A tyrosine on a helix, flanked by lysines and close to an exposed β-strand edge, marks the binding site on the NDUFA2/B8 subunit of NADH:ubiquinone oxidoreductase from Moesziomyces. Here it faces a minibinder of 75 residues. Every structure is predicted, and each effect is computed from the modelled interface rather than measured.

Target sequence: MSANALTRAFPKALKEVRLHLCQTGQASAGARKFLESNYKPIKQSNPDVPFLVREASGTPARAFARFERGVEKRVELDGLSSADVEKKIGELLSSSA

Starting binder: GAIRELGGERFLYIPEYDPEDKTTYTNYFGEAKNISKADIKAMERFLESAEDDVDEGLLSREAYEEFKAALEKLR

Predicted structure:
């Protein structure tokens, strides 16, 4: 059984995760599938970290991680498969501030 | 109501108009049945300015009251 960065405790410095996407667009399909597959496991493993979603038609898929002291990092997710989205978000949430 | 499905999960949500982008964004907070204390705090932070946003026309009064009522049920 391999470790999954998304189901482990995130760094204590991580304070918030945000996901932006389009509800219907094909370029966000990977991000939407990621959300479907991973939202509950992430919340179960890290209940103290809000996972917020913002949606508007035509919004490119992106994720943001806010860390302590206001440090924020982002990744572009638009057009990516759900597997690539998972990899990029896993790297984002495991990074240091 | 204040609950909508996104990506197969059910969230508390509230639409908000962004006048700079001239676009209504839907903000989703926590899954309704699995909402955590951190999610509640995020919603409470959102509500700290929400009455001013309603007065400025960025949030509808109806949506604001529905969201607030949904949050009260989770506390």
């Amino acid at each position: 059984m391999s470790a999954n960065a998304l189901t482990r405790a995130f760094p204590k410095a991580l304070k918030e995760v945000r996901l932006h996407l389009c509800q219907t667009g094909q370029a966000s399909a990977g991000a939407r599938k990621f959300l479907e597959s991973n939202y509950k496991p992430i919340k179960q493993s890290n209940p103290d970290v809000p996972f917020l979603v913002r949606e508007a038609s035509g919004t490119p898929a992106r994720a943001f991680a806010r860390f302590e002291r206001g440090v924020e990092k982002r990744v572009e997710l638009d057009g990516l498969s759900s597997a690539d989205v998972e990899k990029k978000i896993g790297e984002l949430l495991s990074s240091s501030a | 109501g204040a609950i909508r499905e996104l990506g197969g999960e059910r969230f508390l949500y509230i639409p908000e108009y962004d006048p700079e982008d001239k676009t209504t964004y839907t903000n989703y907070f926590g899954e309704a049945k699995n909402i955590s204390k951190a999610d509640i705090k995020a919603m409470e932070r959102f509500l700290e300015s929400a009455e001013d946003d309603v007065d400025e026309g960025l949030l509808s009064r109806e949506a604001y009251e529905e969201f607030k009522a949904a949050l009260e049920k989770l506390r």

Initially, the binder's third strand pairs with that edge, with backbone hydrogen bonds from Thr26 and Tyr28 to target Glu55 and Val53. Binder Glu9, Phe11 and Glu31 gather around the target's tyrosine, Tyr39. Each step mutates the working design, the best so far, and only improvements are carried forward.

## Step 1: Positions 25 and 26

The binder bearing Tyr25→Val/Thr26→Ile is predicted to outperform the starting design and becomes the working design. On the third strand, Val25 keeps the tyrosine's contact with target Arg54 but loses Ala56, while Ile26 preserves the backbone bond to Glu55. Both new residues favor β-structure and may steady the pairing, although this step cannot separate them.

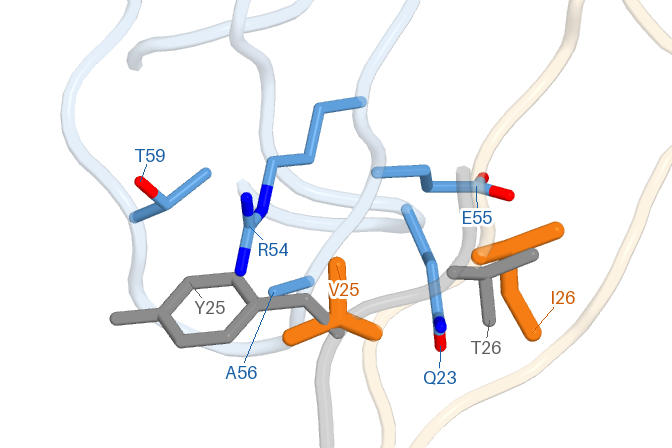
Tyr25→Val/Thr26→Ile, with old side chains in gray, new ones in orange, and target residues including Arg54, Glu55 and Ala56 in blue. Dashes in these pictures mark polar contacts in a single prediction; the text follows the consensus of the predictions, so the two can differ.

## Step 2: Positions 9, 27 and 63

The binder receives Glu9→Leu/Asn27→Asp/Ala63→Ser, and predicted binding is essentially unchanged. On the second strand, Leu9 trades a salt bridge with target Lys40 for nonpolar contact with Leu35 and Tyr39. Asp27 forms a salt bridge with target Arg54, which asparagine only grazes, and position 63 lies outside the interface. Gains and losses may cancel.

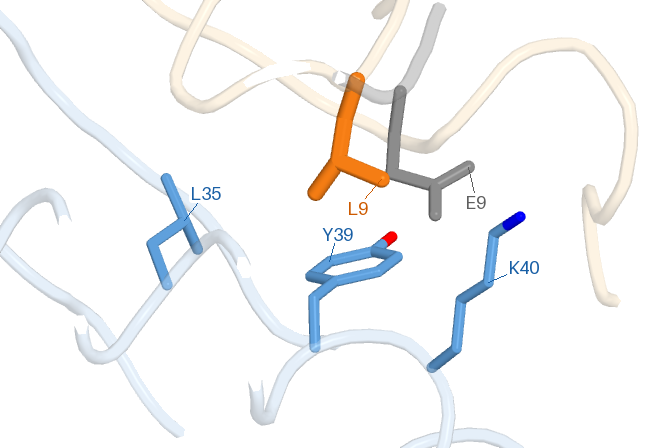
Glu9→Leu beside target Leu35, Tyr39 and Lys40.

## Step 3: Position 23

As a result of Thr23→Arg, predicted affinity increases, and the mutation is kept. Threonine, on the third strand, scarcely reaches the target, whereas arginine lies against Ala56 and Thr59 and hydrogen-bonds to the Ser57 backbone. Its length and polar tip plausibly extend the interface onto this target loop.

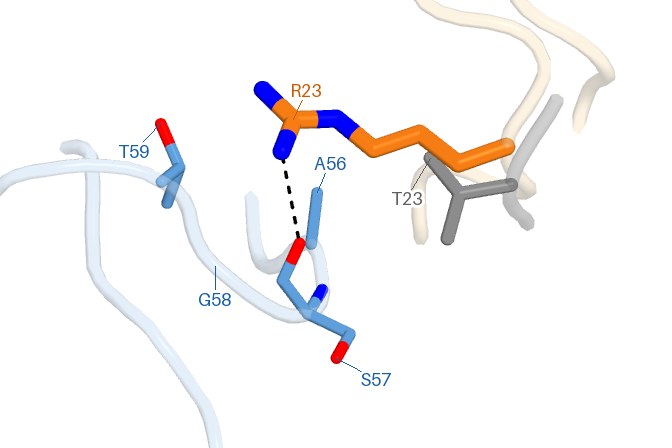
Thr23→Arg with target Ala56, Ser57, Gly58 and Thr59.

## Step 4: Position 26

The binder bearing Ile26→Thr falls far below the working design in the prediction. The backbone bond to target Glu55 survives, although binder Ser36 loses its hydrogen bond to target Lys43. This reversion shows that isoleucine matters, but its local contacts do not explain why.

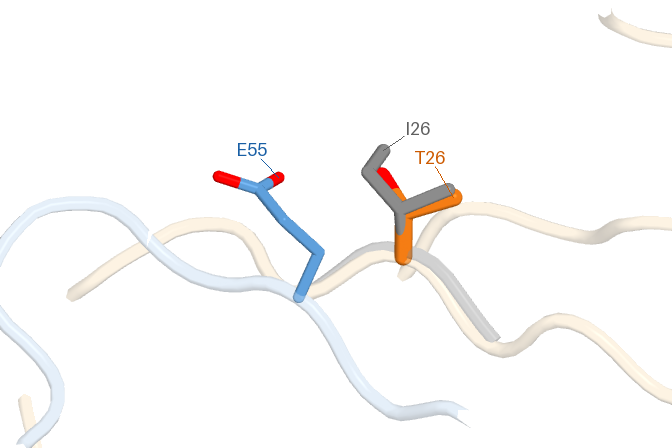
Ile26→Thr next to target Glu55.

## Step 5: Lysine at position 23

The mutation Arg23→Lys is made, with no appreciable change in modelled binding. Lysine gives up contact with target Ala56 and Thr59 yet retains the bond to the Ser57 backbone, suggesting that this bond matters more than the packing. Arginine stays.

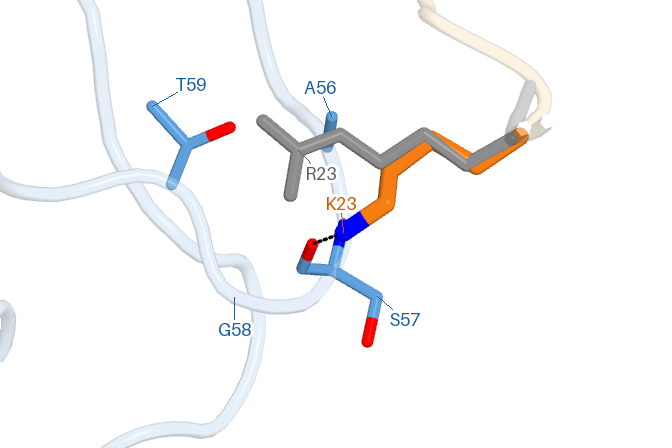
Arg23→Lys alongside target Ala56 to Thr59.

## Step 6: Positions 23 and 36

With Arg23→Glu/Ser36→Asn, predicted affinity decreases sharply. Beforehand, Arg23 bonds to target Ser57, and Ser36, in a binder loop, to target Lys43 and the Pro47 backbone. The variant cannot be placed reliably, so its contacts are unknown. Glutamate cannot donate arginine's hydrogen bond, but either mutation could be responsible.

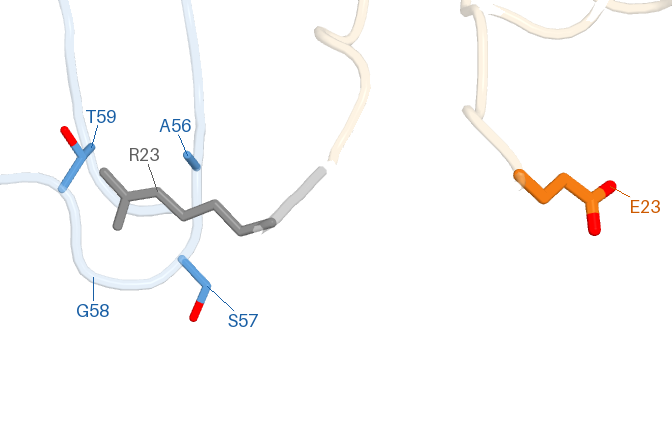
Arg23→Glu near target Ala56 to Thr59, with the variant superimposed on the earlier design's pose.

## Step 7: Position 31

The binder bearing Glu31→Asp is predicted to underperform the working design by a wide margin. From its loop, Glu31 makes a backbone hydrogen bond with target Tyr39 and a salt bridge with Lys40. Aspartate holds neither, and binder Glu9 also loses its bridge to Lys40. Since the charge is conserved, shorter reach is a likely cause.

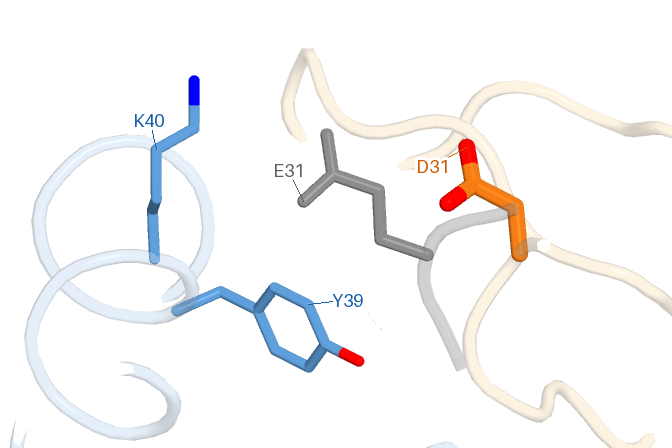
Glu31→Asp with target Tyr39 and Lys40.

## Step 8: Positions 16 and 31

The pair Glu16→Gln/Glu31→Asn is introduced, and the computed outcome is a decline. Either residue at position 16, on the second strand, only brushes target Arg54. Asn31 loses the bridge to target Lys40 and hardly meets Tyr39, which again suggests that a short polar side chain suits this position poorly, though the mutation is not isolated.

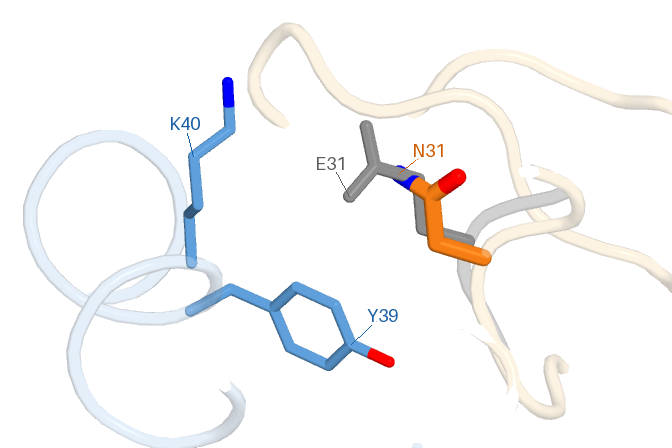
Glu31→Asn beside target Tyr39 and Lys40.

## Step 9: Tyrosine at position 23

As a result of Arg23→Tyr, predicted affinity drops steeply. Tyrosine rests against target Ser57 without bonding to its backbone, and the contacts with Ala56 and Thr59 disappear. A rigid ring may be unable to position a donor as flexible arginine and lysine do.

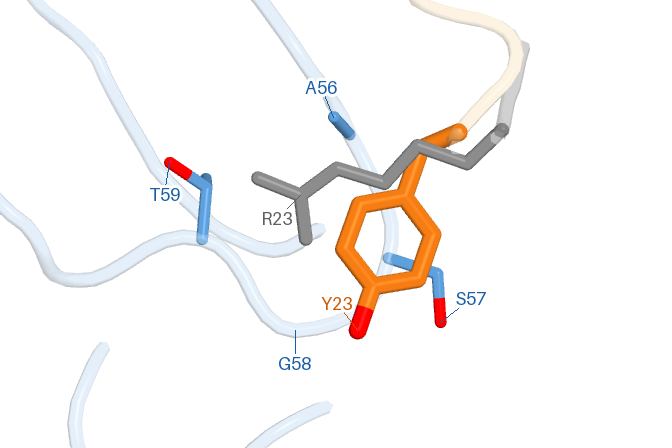
Arg23→Tyr with target Ala56 to Thr59.

## Step 10: Positions 5, 31 and 33

The binder bearing Glu5→Asn/Glu31→Leu/Lys33→Glu outperforms the working design in the prediction, and all three mutations are adopted. Leu31 replaces glutamate's polar bonds with packing against target Tyr39 and Lys40, whose ring and aliphatic stem can suit a nonpolar partner. Positions 5 and 33 make no lasting target contact before or after. Leucine offers the most visible explanation, but the accompanying charge changes may contribute.

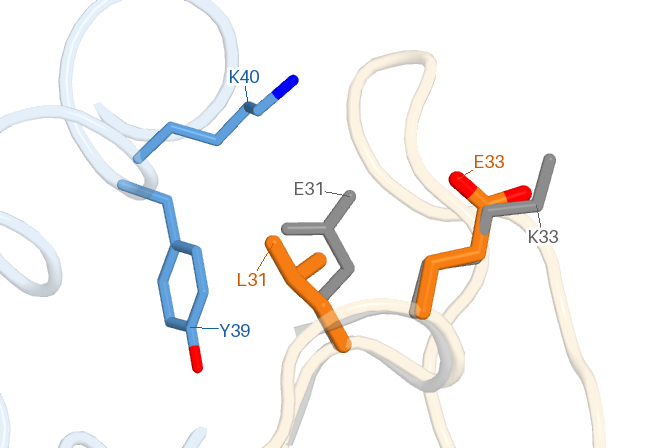
Glu31→Leu/Lys33→Glu with target Tyr39 and Lys40.

## Step 11: Positions 9 and 27

The updated binder receives Glu9→Leu/Asn27→Asp, and predicted binding stays about level. Leu9 touches target Leu35, Tyr39 and Lys40 at the cost of the Lys40 salt bridge, while Asp27 again pairs with Arg54. Binder Leu6 loses contact with target Val53, so the interface seems merely to be rearranged.

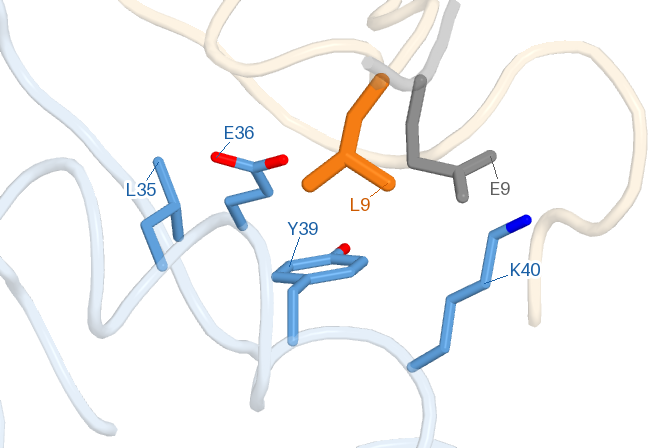
Glu9→Leu among target Leu35, Glu36, Tyr39 and Lys40.

## Step 12: Positions 9, 27 and 73

With Glu9→Leu/Asn27→Asp/Lys73→Arg, predicted affinity holds. Leu9 and Asp27 repeat the exchanges of the preceding step. Position 73, on the binder's second helix, engages the target with neither side chain, consistent with its adding nothing evident.

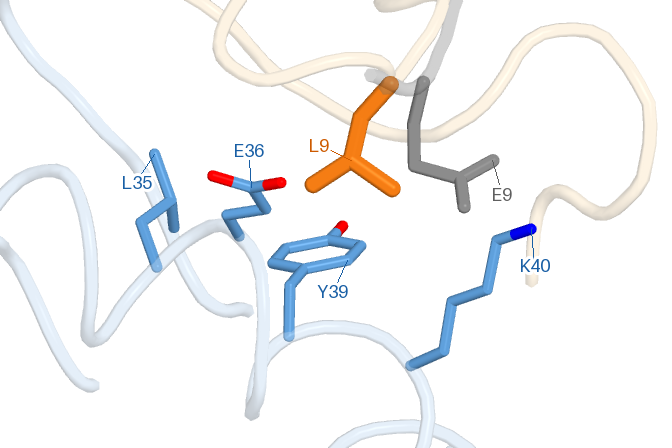
Glu9→Leu with target Leu35, Glu36, Tyr39 and Lys40.

## Step 13: Positions 23 and 39

The binder bearing Arg23→Gln/Asp39→Asn is predicted to perform like the working design. Gln23 loses target Thr59 but keeps the Ala56 contact and the Ser57 backbone bond. On the binder's first helix, Asn39 exchanges a salt bridge with target Lys43 for hydrogen bonds to Tyr39, Lys43 and the Phe51 backbone, and also touches Pro50. These neutral interactions may compensate for the lost charge pair.

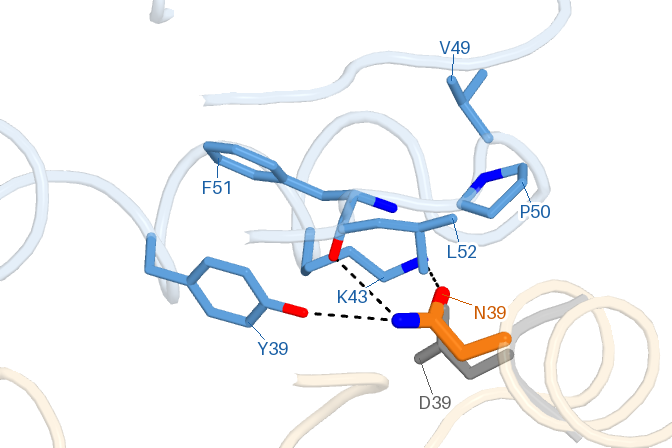
Asp39→Asn amid target residues including Tyr39, Lys43, Pro50 and Phe51.

## Step 14: Positions 11, 16 and 31

The mutations Phe11→Leu/Glu16→Arg/Leu31→Phe are made, and modelled binding declines. Leu11 still meets target Tyr39, and Phe31 still meets Tyr39 and Lys40. Arg16 forfeits the salt bridge that Glu16 now makes with target Arg54 and may be repelled by it, although altered fit around Tyr39 could also matter.

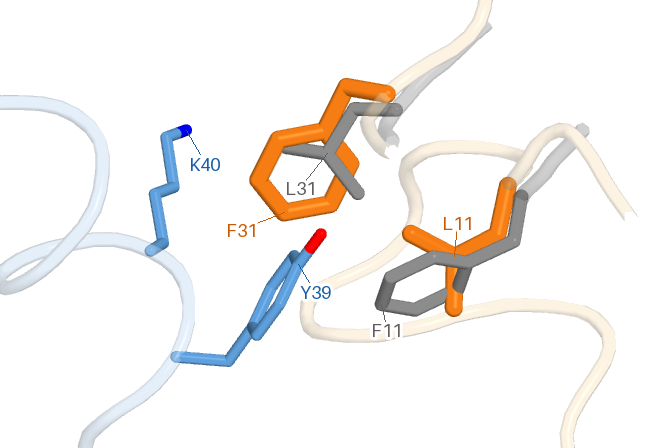
Phe11→Leu/Leu31→Phe around target Tyr39 and Lys40.

## Step 15: Positions 26, 36 and 42

As a result of Ile26→Leu/Ser36→Gly/Ala42→Ile, predicted affinity decreases. Leu26 adds packing to its backbone bond with target Glu55, and Ile42 reaches Pro50 as well as Leu52, but Gly36 loses serine's hold on Pro47. A looser loop, leucine's weaker strand preference or bulk at position 42 might outweigh the added contacts.

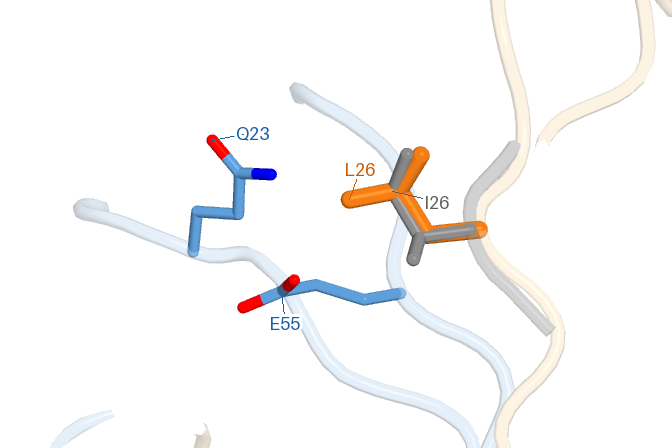
Ile26→Leu with target Gln23 and Glu55.

## Step 16: Positions 16, 28 and 31

The binder bearing Glu16→Val/Tyr28→Gln/Leu31→Phe is predicted to fall far short of the working design. Val16 loses the bridge to target Arg54, and Phe31 has a backbone hydrogen bond with Tyr39 in place of leucine's packing. Gln28 retains the bonds and contacts with target Val53 and Glu55 but lacks the broad aromatic surface. The loss cannot be assigned to any one mutation.

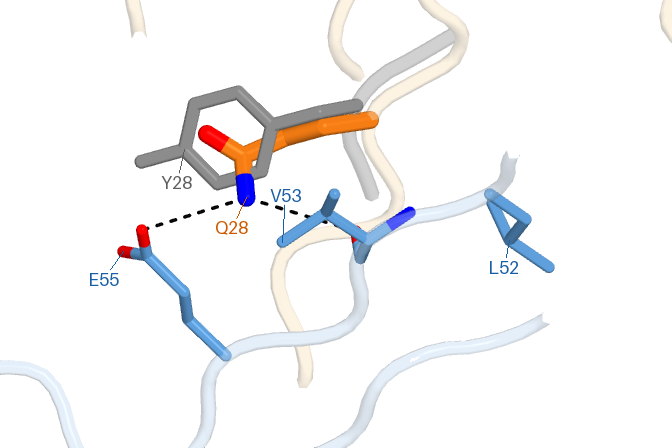
Tyr28→Gln beside target Leu52, Val53 and Glu55.

## Step 17: Positions 23 and 42

The binder receives Arg23→Lys/Ala42→Asp, and the predicted outcome is a large decline. Lys23 again keeps only the bond to target Ser57, a change tolerated earlier, so suspicion falls on Asp42. Where alanine touches target Leu52, aspartate sets a charge against nonpolar Pro50 and Leu52, probably at a cost in desolvation. Binder Glu16 also loses its bridge to target Arg54.

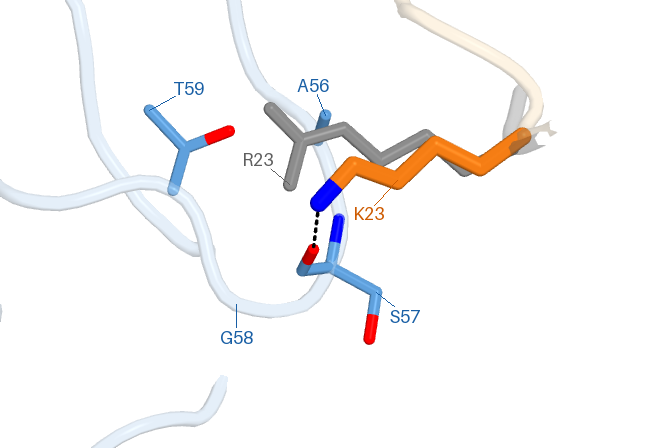
Arg23→Lys near target Ala56 to Thr59.

## What the predictions favor

The best design is that of step 10, which is predicted to bind far better than the start. It carries Glu5→Asn/Thr23→Arg/Tyr25→Val/Thr26→Ile/Glu31→Leu/Lys33→Glu.

Final binder: GAIRNLGGERFLYIPEYDPEDKRTVINYFGLAENISKADIKAMERFLESAEDDVDEGLLSREAYEEFKAALEKLR

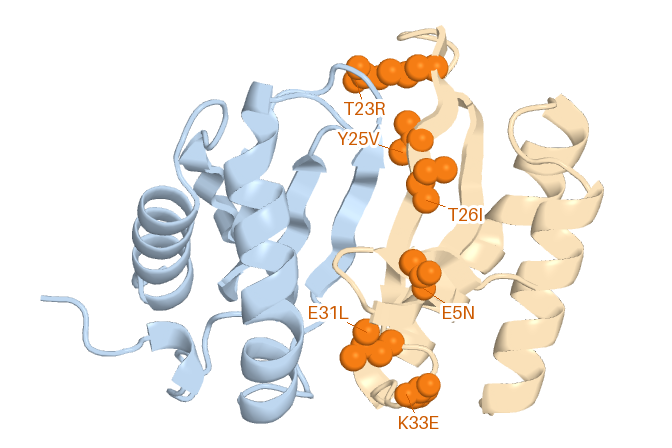
The final complex, with the target in pale blue, the binder in pale orange, and side chains that differ from the start as orange spheres.

The predictions favor a binder strand paired with target Val53 and Glu55, with isoleucine at position 26 and, less certainly, tyrosine at 28. At binder position 23 they favor a long, flexible donor that reaches the target's Ser57 backbone, preferably tested here as arginine, with lysine comparable and glutamine apparently tolerated. Around target Tyr39 and Lys40, the best design combines Leu31 and Phe11 with Glu9, for which leucine can substitute when accompanied by Asp27.

Supporting contacts, tested only in combinations, come from an acid at binder position 16 facing target Arg54, serine at 36 against Pro47, aspartate or asparagine at 39 beside Lys43, and a small nonpolar residue at 42 against Leu52. The predictions most clearly disfavor threonine at 26, tyrosine at 23 and aspartate at 31. With less certainty, they also argue against an acid at 23 or 42, asparagine or phenylalanine at 31, and replacing the binder's Glu16 or Ser36.